# An antibody Fv against ribosomal silencing factor RsfS

Target, RsfS from Chloroflexota (residues unprefixed): MVHGLINSLEEKKAEDVVLLDLKDIAIFTDYFIICSGTSNRMLNSLVRSVRETAKKKFNIIGKKEGEPQDGWITLDYGDVVVHIFSPKNRAYYQLEKLWEKGRLLLKLK

Starting Fv (heavy chain H: and light chain L:, each numbered sequentially): VH: QVQLVQSGAEVKKPGSSVKVSCKASGYTVSKHGVHWVRQAPGQGLEWIGYISLDYDATEYNQNFKDKATITADESTNTAYMELSSLRSEDTAFYFCARYGRGKAYWGQGTTVTVSS VL: DIQLTQSPSSLSASVGDRVTMSCKSSQSFDENPFLAKFLAWYQQKPGKAPKLLIYWLSRLASGVPSRFSGSGSGTDFTLTISSLQPEDIATYYCHQDFSGYTFGGGTKLEIK

Predicted starting complex, target first:
């Protein structure tokens, strides 16, 4: 499932895609996928692509929080949480630094 | 079914050491790490540290860095916590735990009593 | 690491009452909108290991009755039991694994 969601983000040209492995160190999920989109339209396109892939390929409907205007949307699929940021909010919150105790499995340009 | 079974109660003198075991079943300690938590009598929960063989990592609460040593043995599927230079304030209930998504698996606890 | 302060330290209520208890973070991470998401609650009955009750601020762990709910924002978090049952006698701990691994001091719940 993780690979399928990353592929959907790459197809929509998400920026700076990161996969963090949180198994054994977090109580709430196994993986974070973190990425950026440069506009509200791009953020919405990323959200839609991930949700369509999750439903069609994996038959999973997650919980969505946040809107493109907020600059940070989360898609919670249980085993994985997808974080879709504006570049400004990604730099401000530094989520991957806060979770540096996790294992970095993937970093895409 | 994930299960963590801990070694029995220990009574120790000040200055000695104790090694508590945590045997895992339903998974392997090489794939999932083990946390250690203590609870002094009538007190709250305090995280001690964890070990992950998969990450080749061991982390400690700073307050336990010179007190606790956490190890794991893949061949027996068992995690261990050794407490050194025991004092009366180390008297507590000690738990091992494994975190999982929306679940937490805990051992039954091990009482360590330090008395002269 | 983030420290957690629970209040009250003990609480007494009747069966059927709505019960609330509080957890506050000790740091100025009030502007971190994601801090609230990492908060969990444990239930511990006497002589037993803690049991995960709520994670991700408000999500019920498997097998937890719907009378339990979690909420909060900023530094202020609440566990609520909508209709207290006899089996809810326990001590409740808030927990975070965002910055270190810390627990609150606990709220001991008793039934009148």
């Amino acid at each position: 499932m993780v690979h399928g969601l990353i592929n959907s983000l790459e197809e929509k040209k998400a920026e700076d895609v990161v996969l963090l492995d949180l198994k054994d160190i977090a109580i709430f999920t196994d993986y974070f996928i973190i990425c950026s989109g440069t506009s509200n339209r791009m953020l919405n396109s990323l959200v839609r692509s991930v949700r369509e892939t999750a439903k069609k390929k994996f038959n999973i409907i997650g919980k969505k929080e946040g809107e493109p205007q907020d600059g940070w949307i989360t898609l919670d699929y249980g085993d994985v949480v997808v974080h879709i940021f504006s570049p400004k909010n990604r730099a401000y919150y530094q989520l991957e630094k806060l979770w540096e105790k996790g294992r970095l499995l993937l970093k895409l340009k | 079914q994930v299960q963590l079974v801990q070694s029995g109660a220990e009574v120790k003198k000040p200055g000695s050491s104790v090694k508590v075991s945590c045997k895992a079943s339903g998974y392997t300690v090489s794939k999932h790490g083990v946390h250690w938590v203590r609870q002094a009598p009538g007190q709250g929960l305090e995280w001690i540290g964890y070990i992950s063989l998969d990450y080749d990592a061991t982390e400690y609460n700073q307050n336990f860095k010179d007190k606790a040593t956490i190890t794991a043995d893949e061949s027996t599927n068992t995690a261990y916590m050794e407490l050194s230079s025991l004092r009366s304030e180390d008297t507590a209930f000690y738990f091992c735990a494994r975190y999982g998504r929306g679940k937490a698996y805990w051992g039954q606890g091990t009482t360590v009593t330090v008395s002269s | 690491d983030i420290q957690l302060t629970q209040s009250p330290s003990s609480l007494s209520a009747s069966v059927g009452d709505r019960v609330t208890m509080s957890c506050k973070s000790s740091q100025s991470f009030d502007e971190n909108p994601f801090l609230a998401k990492f908060l969990a609650w444990y239930q511990q009955k006497p002589g037993k290991a803690p049991k995960l009750l709520i994670y991700w601020l408000s999500r019920l762990a498997s097998g937890v009755p719907s009378r339990f709910s979690g909420s909060g924002s900023g530094t202020d978090f609440t566990l609520t039991i909508s209709s207290l049952q006899p089996e809810d006698i326990a001590t409740y701990y808030c927990h975070q694994d965002f910055s270190g691994y810390t627990f609150g001091g606990g709220t001991k719940l008793e039934i009148k």

All structures and binding effects described here were computed, not measured.

## 1. L:Asp30Asn

Let's start with L:Asp30Asn, which left predicted binding about the same. Neither side chain at this CDR-L1 position held a steady contact with RsfS, so the charge probably mattered little. The starting design remained the template.

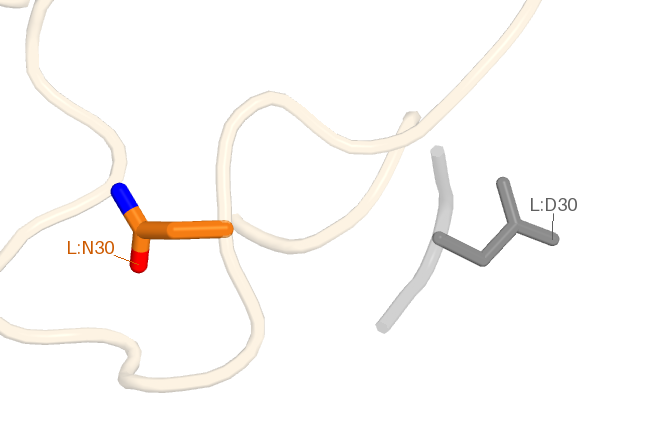
L:Asp30Asn, with no target residue near enough to draw; close-ups show old side chains in gray, new ones in orange and target residues in blue. Only one of the repeated predictions is pictured each time, with dashes for its possible hydrogen bonds; the description keeps to bonds found in a majority of the models.

## 2. H:Tyr55Lys + L:Asp97Tyr

Consider H:Tyr55Lys + L:Asp97Tyr, which also made little difference to modelled binding. In CDR-H2, lysine replaced a hydrogen bond to Asp21 with a salt bridge. In CDR-L3, tyrosine lay against Ile27 and Phe28 but lost the aspartate's hydrogen bonds to the Ile27 backbone and Lys101. A gain may have cancelled a loss; neither substitution was kept.

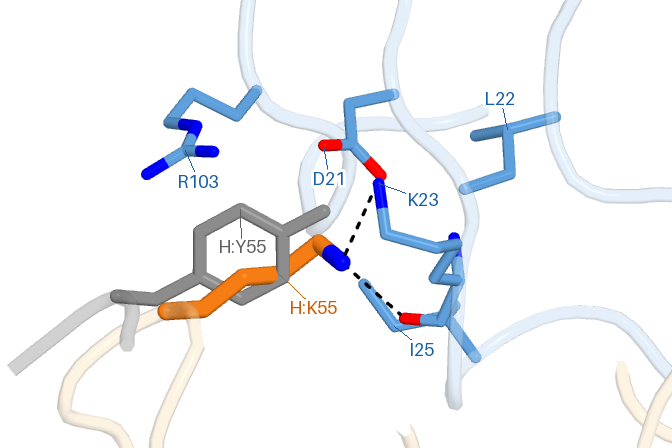
H:Tyr55Lys with Asp21, Lys23, Ile25 and Arg103.

## 3. H:His32Tyr + L:Phe38Tyr

Under H:His32Tyr + L:Phe38Tyr, the predicted interface became weaker. H:His32 in CDR-H1 had hydrogen-bonded to Asp24, and L:Phe38 in CDR-L1 had rested against Phe28 and Trp99. The mutant could not be placed reliably, leaving the cause unknown.

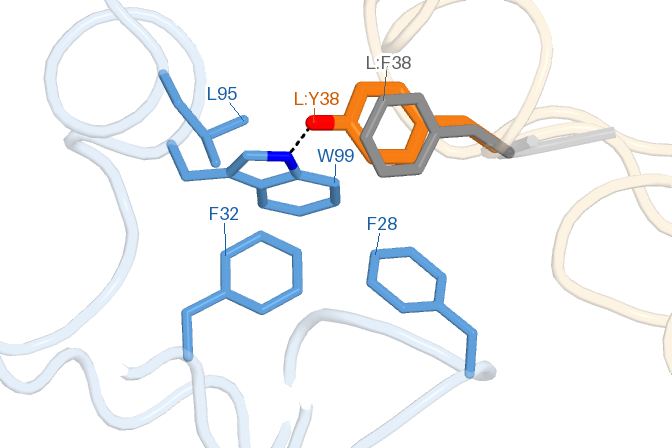
L:Phe38Tyr with Phe28, Phe32, Leu95 and Trp99.

## 4. L:Tyr55Asn

Next came L:Tyr55Asn, predicted to help binding. The framework tyrosine had pressed against Ile27 and Phe28, which asparagine only grazed. Meanwhile L:Arg59 gained a hydrogen bond to the Phe28 backbone, and H:Ser52 one to Asp24. The smaller side chain perhaps let this target loop settle better. The mutant became the template.

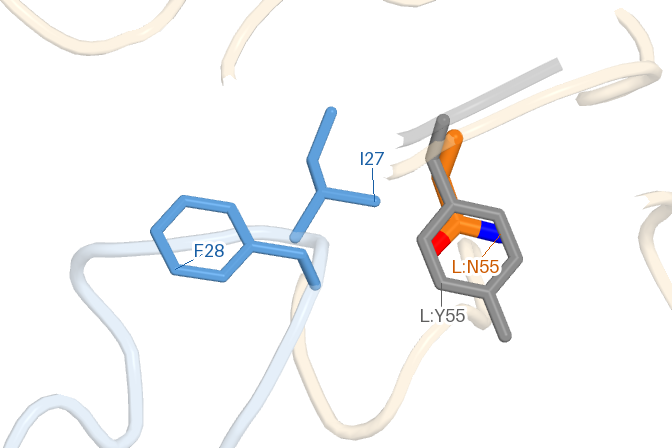
L:Tyr55Asn with Ile27 and Phe28.

## 5. H:Thr58Ile + L:Asn55Tyr

Consider H:Thr58Ile + L:Asn55Tyr, which worsened computed binding. Position H:58 in CDR-H2 stayed clear of the target. The restored tyrosine met Ile27 again, and L:Arg59 lost its bond to the Phe28 backbone. That fitted a preference for less bulk at L:55, although the isoleucine may have contributed.

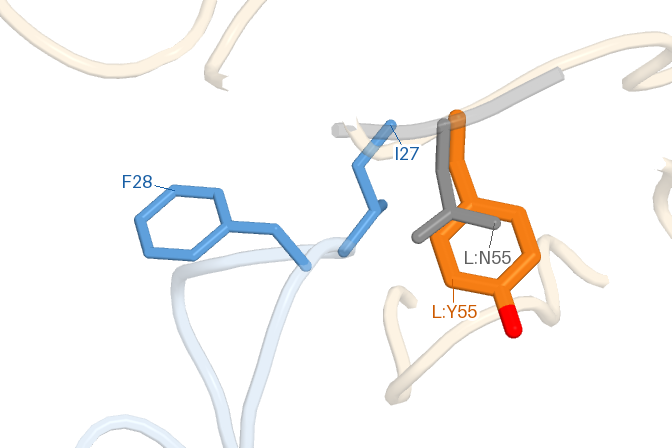
L:Asn55Tyr with Ile27 and Phe28.

## 6. H:Lys31Arg + H:Gly100Ser

Under H:Lys31Arg + H:Gly100Ser, the modelled interface was neither stronger nor weaker. Arginine in CDR-H1 only brushed Asp24, and serine in CDR-H3 only brushed Ile27, much like their predecessors. Asp24 exchanged H:Ser52 for H:His32 and H:Arg98 as partners, apparently an even trade. The template stood.

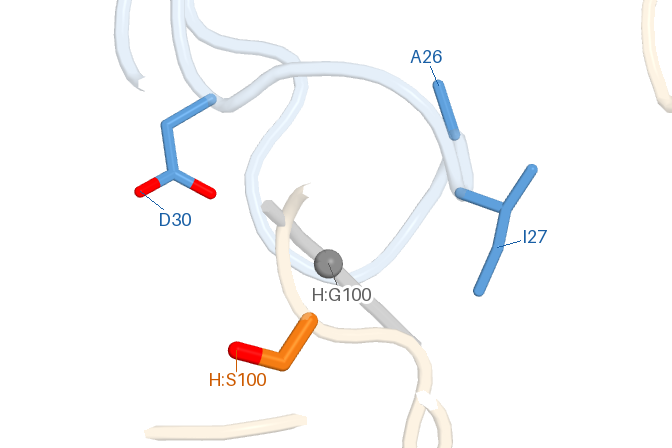
H:Gly100Ser with Ala26, Ile27 and Asp30.

## 7. H:His32Thr + L:Asn32Leu

Let's turn to H:His32Thr + L:Asn32Leu, predicted to hurt binding. Position H:32 was marginal before and after. In CDR-L1, leucine gave up the asparagine's contact with Tyr93 for Trp72 and Leu98, while L:Phe34 lost Phe32. The new hydrophobic contacts may have come at the cost of shifting the loop.

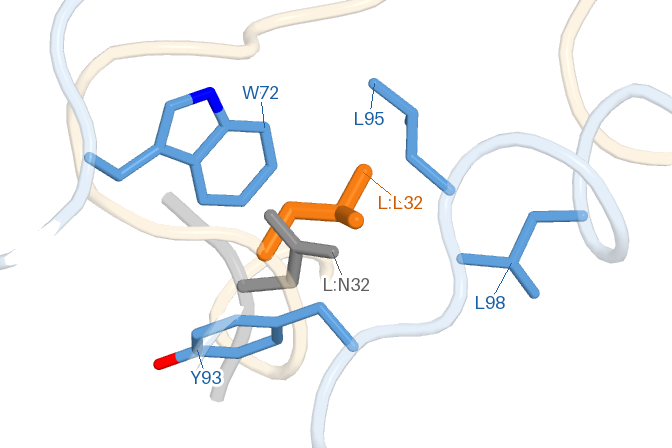
L:Asn32Leu with Trp72, Tyr93, Leu95 and Leu98.

## 8. H:Lys103Arg + L:Asp97Thr

Consider H:Lys103Arg + L:Asp97Thr, which lowered expected binding. Either basic residue at H:103 in CDR-H3 merely skimmed Ile27. Threonine touched Ile27 but lost the hydrogen bonds to its backbone and to Lys101, making it the likelier cause.

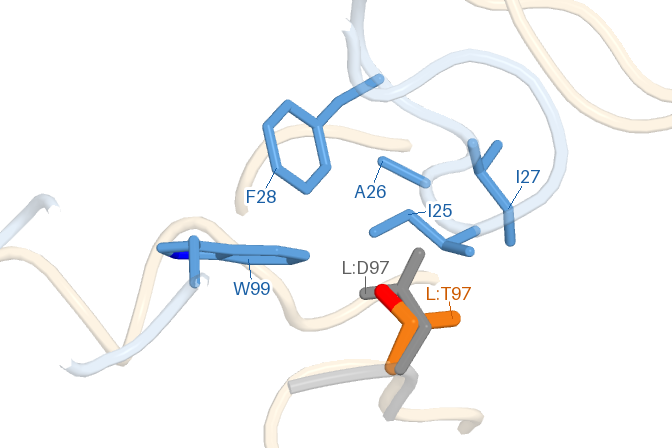
L:Asp97Thr with Ile25, Ala26, Ile27, Phe28 and Trp99.

## 9. H:Tyr55Lys + L:Phe29Pro

Under H:Tyr55Lys + L:Phe29Pro, the predicted interface became stronger. Lysine formed a salt bridge with Asp21 while preserving the tyrosine's bond to the Lys23 backbone and its packing against Ile25 and Arg103. H:Glu59 also paired with Lys101. Position L:29 made no steady contact, but proline could have stiffened CDR-L1, so the credit could not be divided. Both substitutions entered the template.

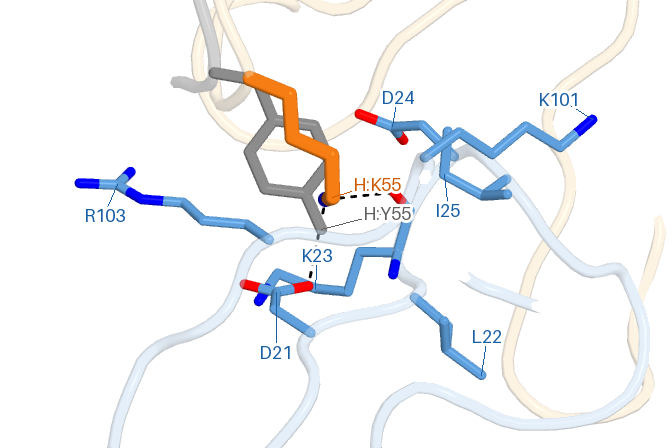
H:Tyr55Lys with Asp21, Leu22, Lys23, Ile25 and Arg103.

## 10. H:Tyr99Asn + H:Gly100Asp

Then came H:Tyr99Asn + H:Gly100Asp, predicted to impair binding. In CDR-H3, asparagine kept the tyrosine's contact with Ile27 but lost Ala26, and aspartate put a negative charge beside Asp30. Reduced packing and repulsion were both plausible causes.

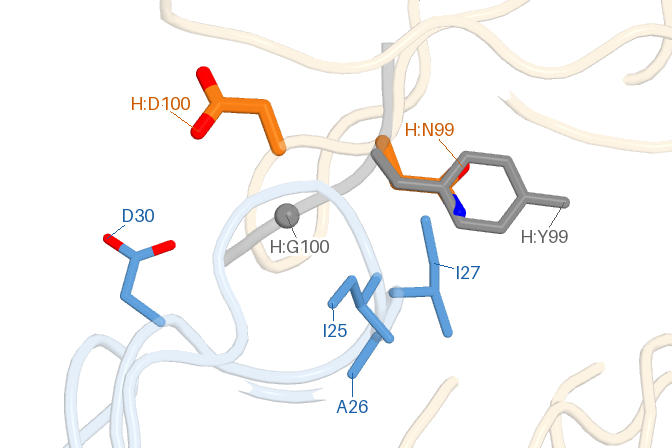
H:Tyr99Asn + H:Gly100Asp with Ile25, Ala26, Ile27 and Asp30.

## 11. H:His32Asp + L:Arg59Tyr

Consider H:His32Asp + L:Arg59Tyr, which made computed binding far worse. No trustworthy pose emerged. In the template, H:His32 lay near Asp24, where an acid might be repelled, and L:Arg59 in CDR-L2 bonded to the Phe28 backbone and formed a salt bridge with Asp76 that tyrosine could not reproduce.

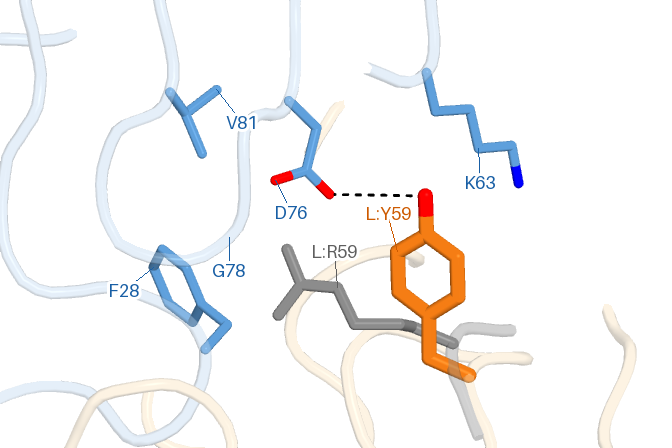
L:Arg59Tyr with Phe28, Lys63, Asp76, Gly78 and Val81.

## 12. H:Arg101His + L:Tyr101Gln

Under H:Arg101His + L:Tyr101Gln, the modelled interface weakened. Histidine in CDR-H3 reduced the salt bridge with Asp30 to a hydrogen bond. In CDR-L3, tyrosine had packed against and hydrogen-bonded to both Ile25 and Lys101, whereas glutamine held neither. Either loss could have been responsible.

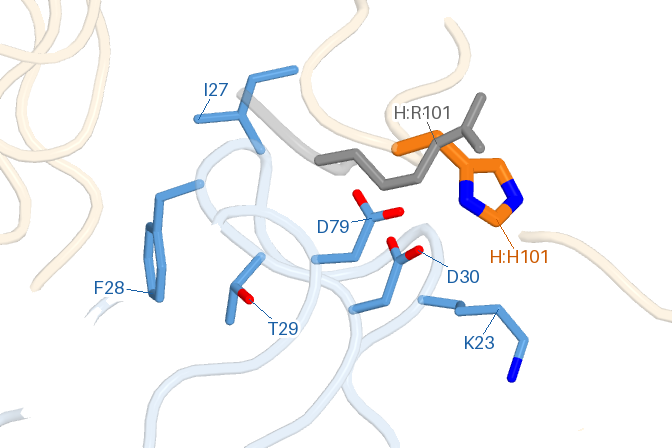
H:Arg101His with Ile27, Phe28, Thr29, Asp30 and Asp79.

## 13. L:Phe34Tyr + L:Tyr101Arg

Let's look at L:Phe34Tyr + L:Tyr101Arg, predicted to hurt binding severely. Tyrosine in CDR-L1 retained Trp72 but lost Thr74. Arginine kept the bond to the Ile25 backbone, yet lacked the ring's packing and brought positive charge close to Lys101, which probably added to the damage.

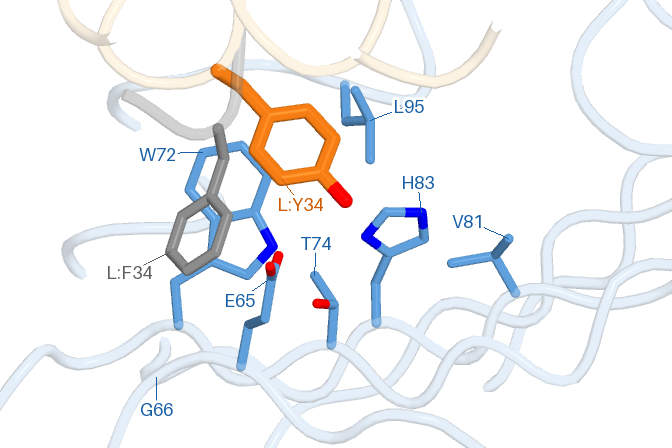
L:Phe34Tyr with Glu65, Trp72, Thr74 and His83.

## 14. H:Gly102Val + L:Asp97Val

Consider H:Gly102Val + L:Asp97Val, which sharply reduced expected binding. The CDR-H3 glycine had made backbone hydrogen bonds with Ile27 and Phe28; valine made no steady contact, perhaps being too bulky to approach. At L:97, valine offered only packing in place of the bond to the Ile27 backbone.

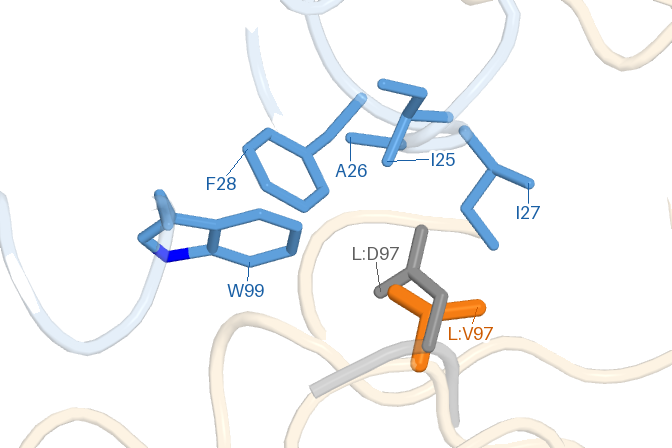
L:Asp97Val with Ile25, Ala26, Ile27, Phe28 and Trp99.

## 15. H:Lys103Arg + L:Phe98Tyr

Under H:Lys103Arg + L:Phe98Tyr, the predicted interface strengthened. Tyrosine in CDR-L3 extended the ring's contact from Leu98 to Trp99, and L:Leu35 also reached Leu98. Arginine remained peripheral, and H:Arg101 lost its salt bridge with Asp30. Better coverage of the hydrophobic helix was a plausible explanation, though neither substitution was tested alone. Both were carried forward.

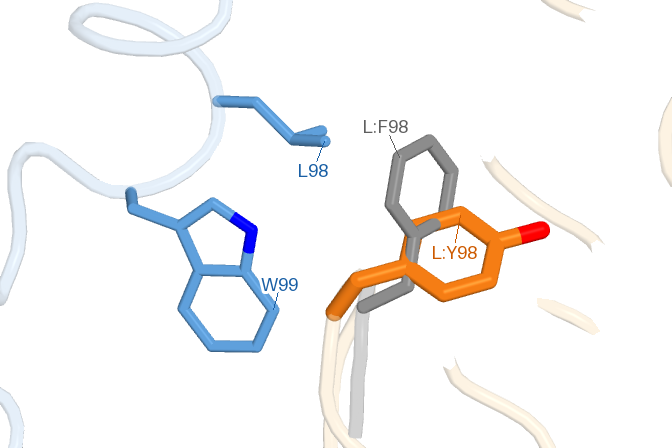
L:Phe98Tyr with Leu98 and Trp99.

## 16. H:Asp54Glu + L:Leu57Ala

Next was H:Asp54Glu + L:Leu57Ala, predicted to weaken binding. Glutamate in CDR-H2 remained near the like-charged Asp21 and lost the aspartate's backbone hydrogen bond to Arg103. Position L:57 in CDR-L2 had no steady target contact, so any effect there was presumably indirect.

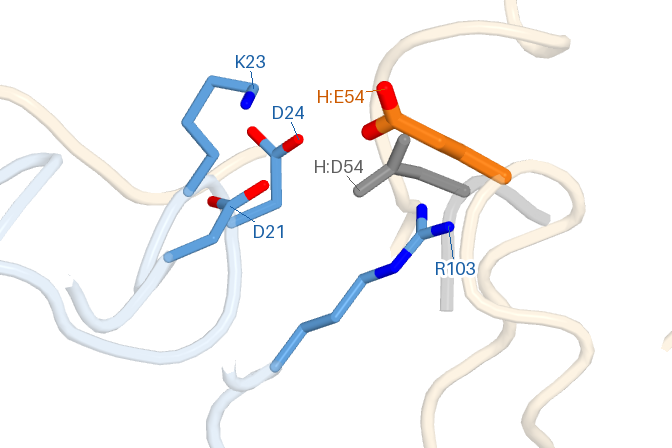
H:Asp54Glu with Asp21, Lys23, Asp24 and Arg103.

## 17. L:Asp97Tyr

Consider L:Asp97Tyr alone, which made modelled binding far worse. The ring lay against Ala26, Ile27 and Phe28, but the bond to the Ile27 backbone vanished, as did the contacts of L:Asn32 and L:Leu35 with the helix. Packing apparently could not replace that polar anchor. In mutant 2, on an earlier template, H:Tyr55Lys may have masked the cost.

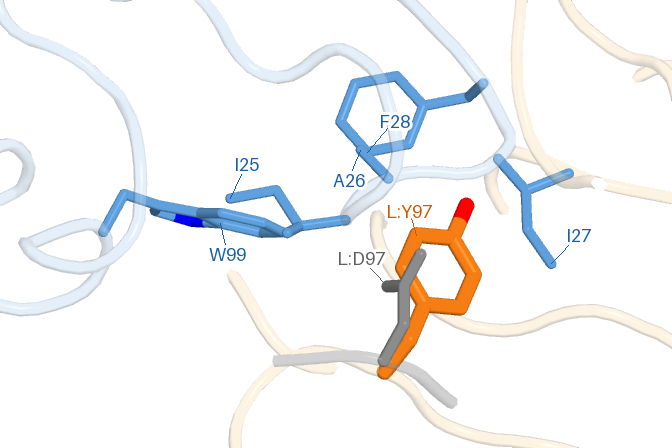
L:Asp97Tyr with Ile25, Ala26, Ile27, Phe28 and Trp99.

## The resulting design and what RsfS favors

Mutant 15 was the best overall, with a confidently modelled interface and far better predicted binding than the start. It carried H:Tyr55Lys + H:Lys103Arg + L:Phe29Pro + L:Tyr55Asn + L:Phe98Tyr.

Final Fv: VH: QVQLVQSGAEVKKPGSSVKVSCKASGYTVSKHGVHWVRQAPGQGLEWIGYISLDKDATEYNQNFKDKATITADESTNTAYMELSSLRSEDTAFYFCARYGRGRAYWGQGTTVTVSS VL: DIQLTQSPSSLSASVGDRVTMSCKSSQSPDENPFLAKFLAWYQQKPGKAPKLLINWLSRLASGVPSRFSGSGSGTDFTLTISSLQPEDIATYYCHQDYSGYTFGGGTKLEIK

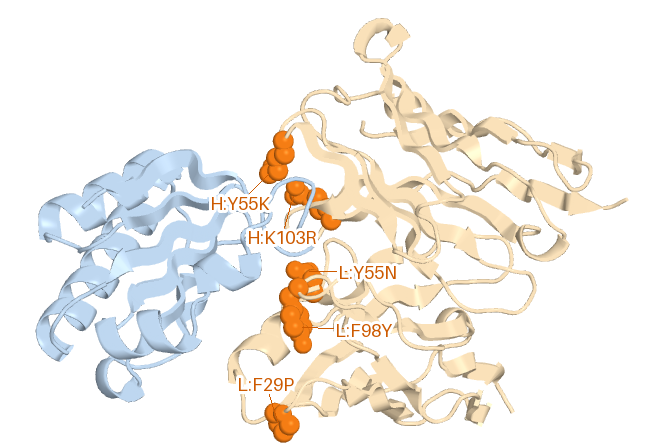
The final complex, with RsfS pale blue, the Fv pale orange and side chains that differ from the start as orange spheres.

Above all, the predictions favored gripping the backbone of the target loop from Asp24 to Phe28. That meant aspartate at L:97, glycine at H:102, tyrosine at L:101, arginine at L:59 and room for the loop beside the small L:Asn55. The clearest single-substitution evidence was at L:55 and L:97, where tyrosine did worse despite its packing; most other preferences rested on paired changes.

Around that loop, the models favored positive side chains facing acids: H:Lys55 at Asp21, H:Arg101 at Asp79 and L:Arg59 at Asp76. Aromatic rings suited the hydrophobic surfaces, with L:Phe34 on Trp72, L:Phe38 and L:Trp56 on Phe28, and L:Tyr98 on Leu98 and Trp99. The changes to avoid were new acids near Asp24 or Asp30, positive charge near Lys101, and trading hydrogen bonds to the loop's backbone for hydrophobic bulk.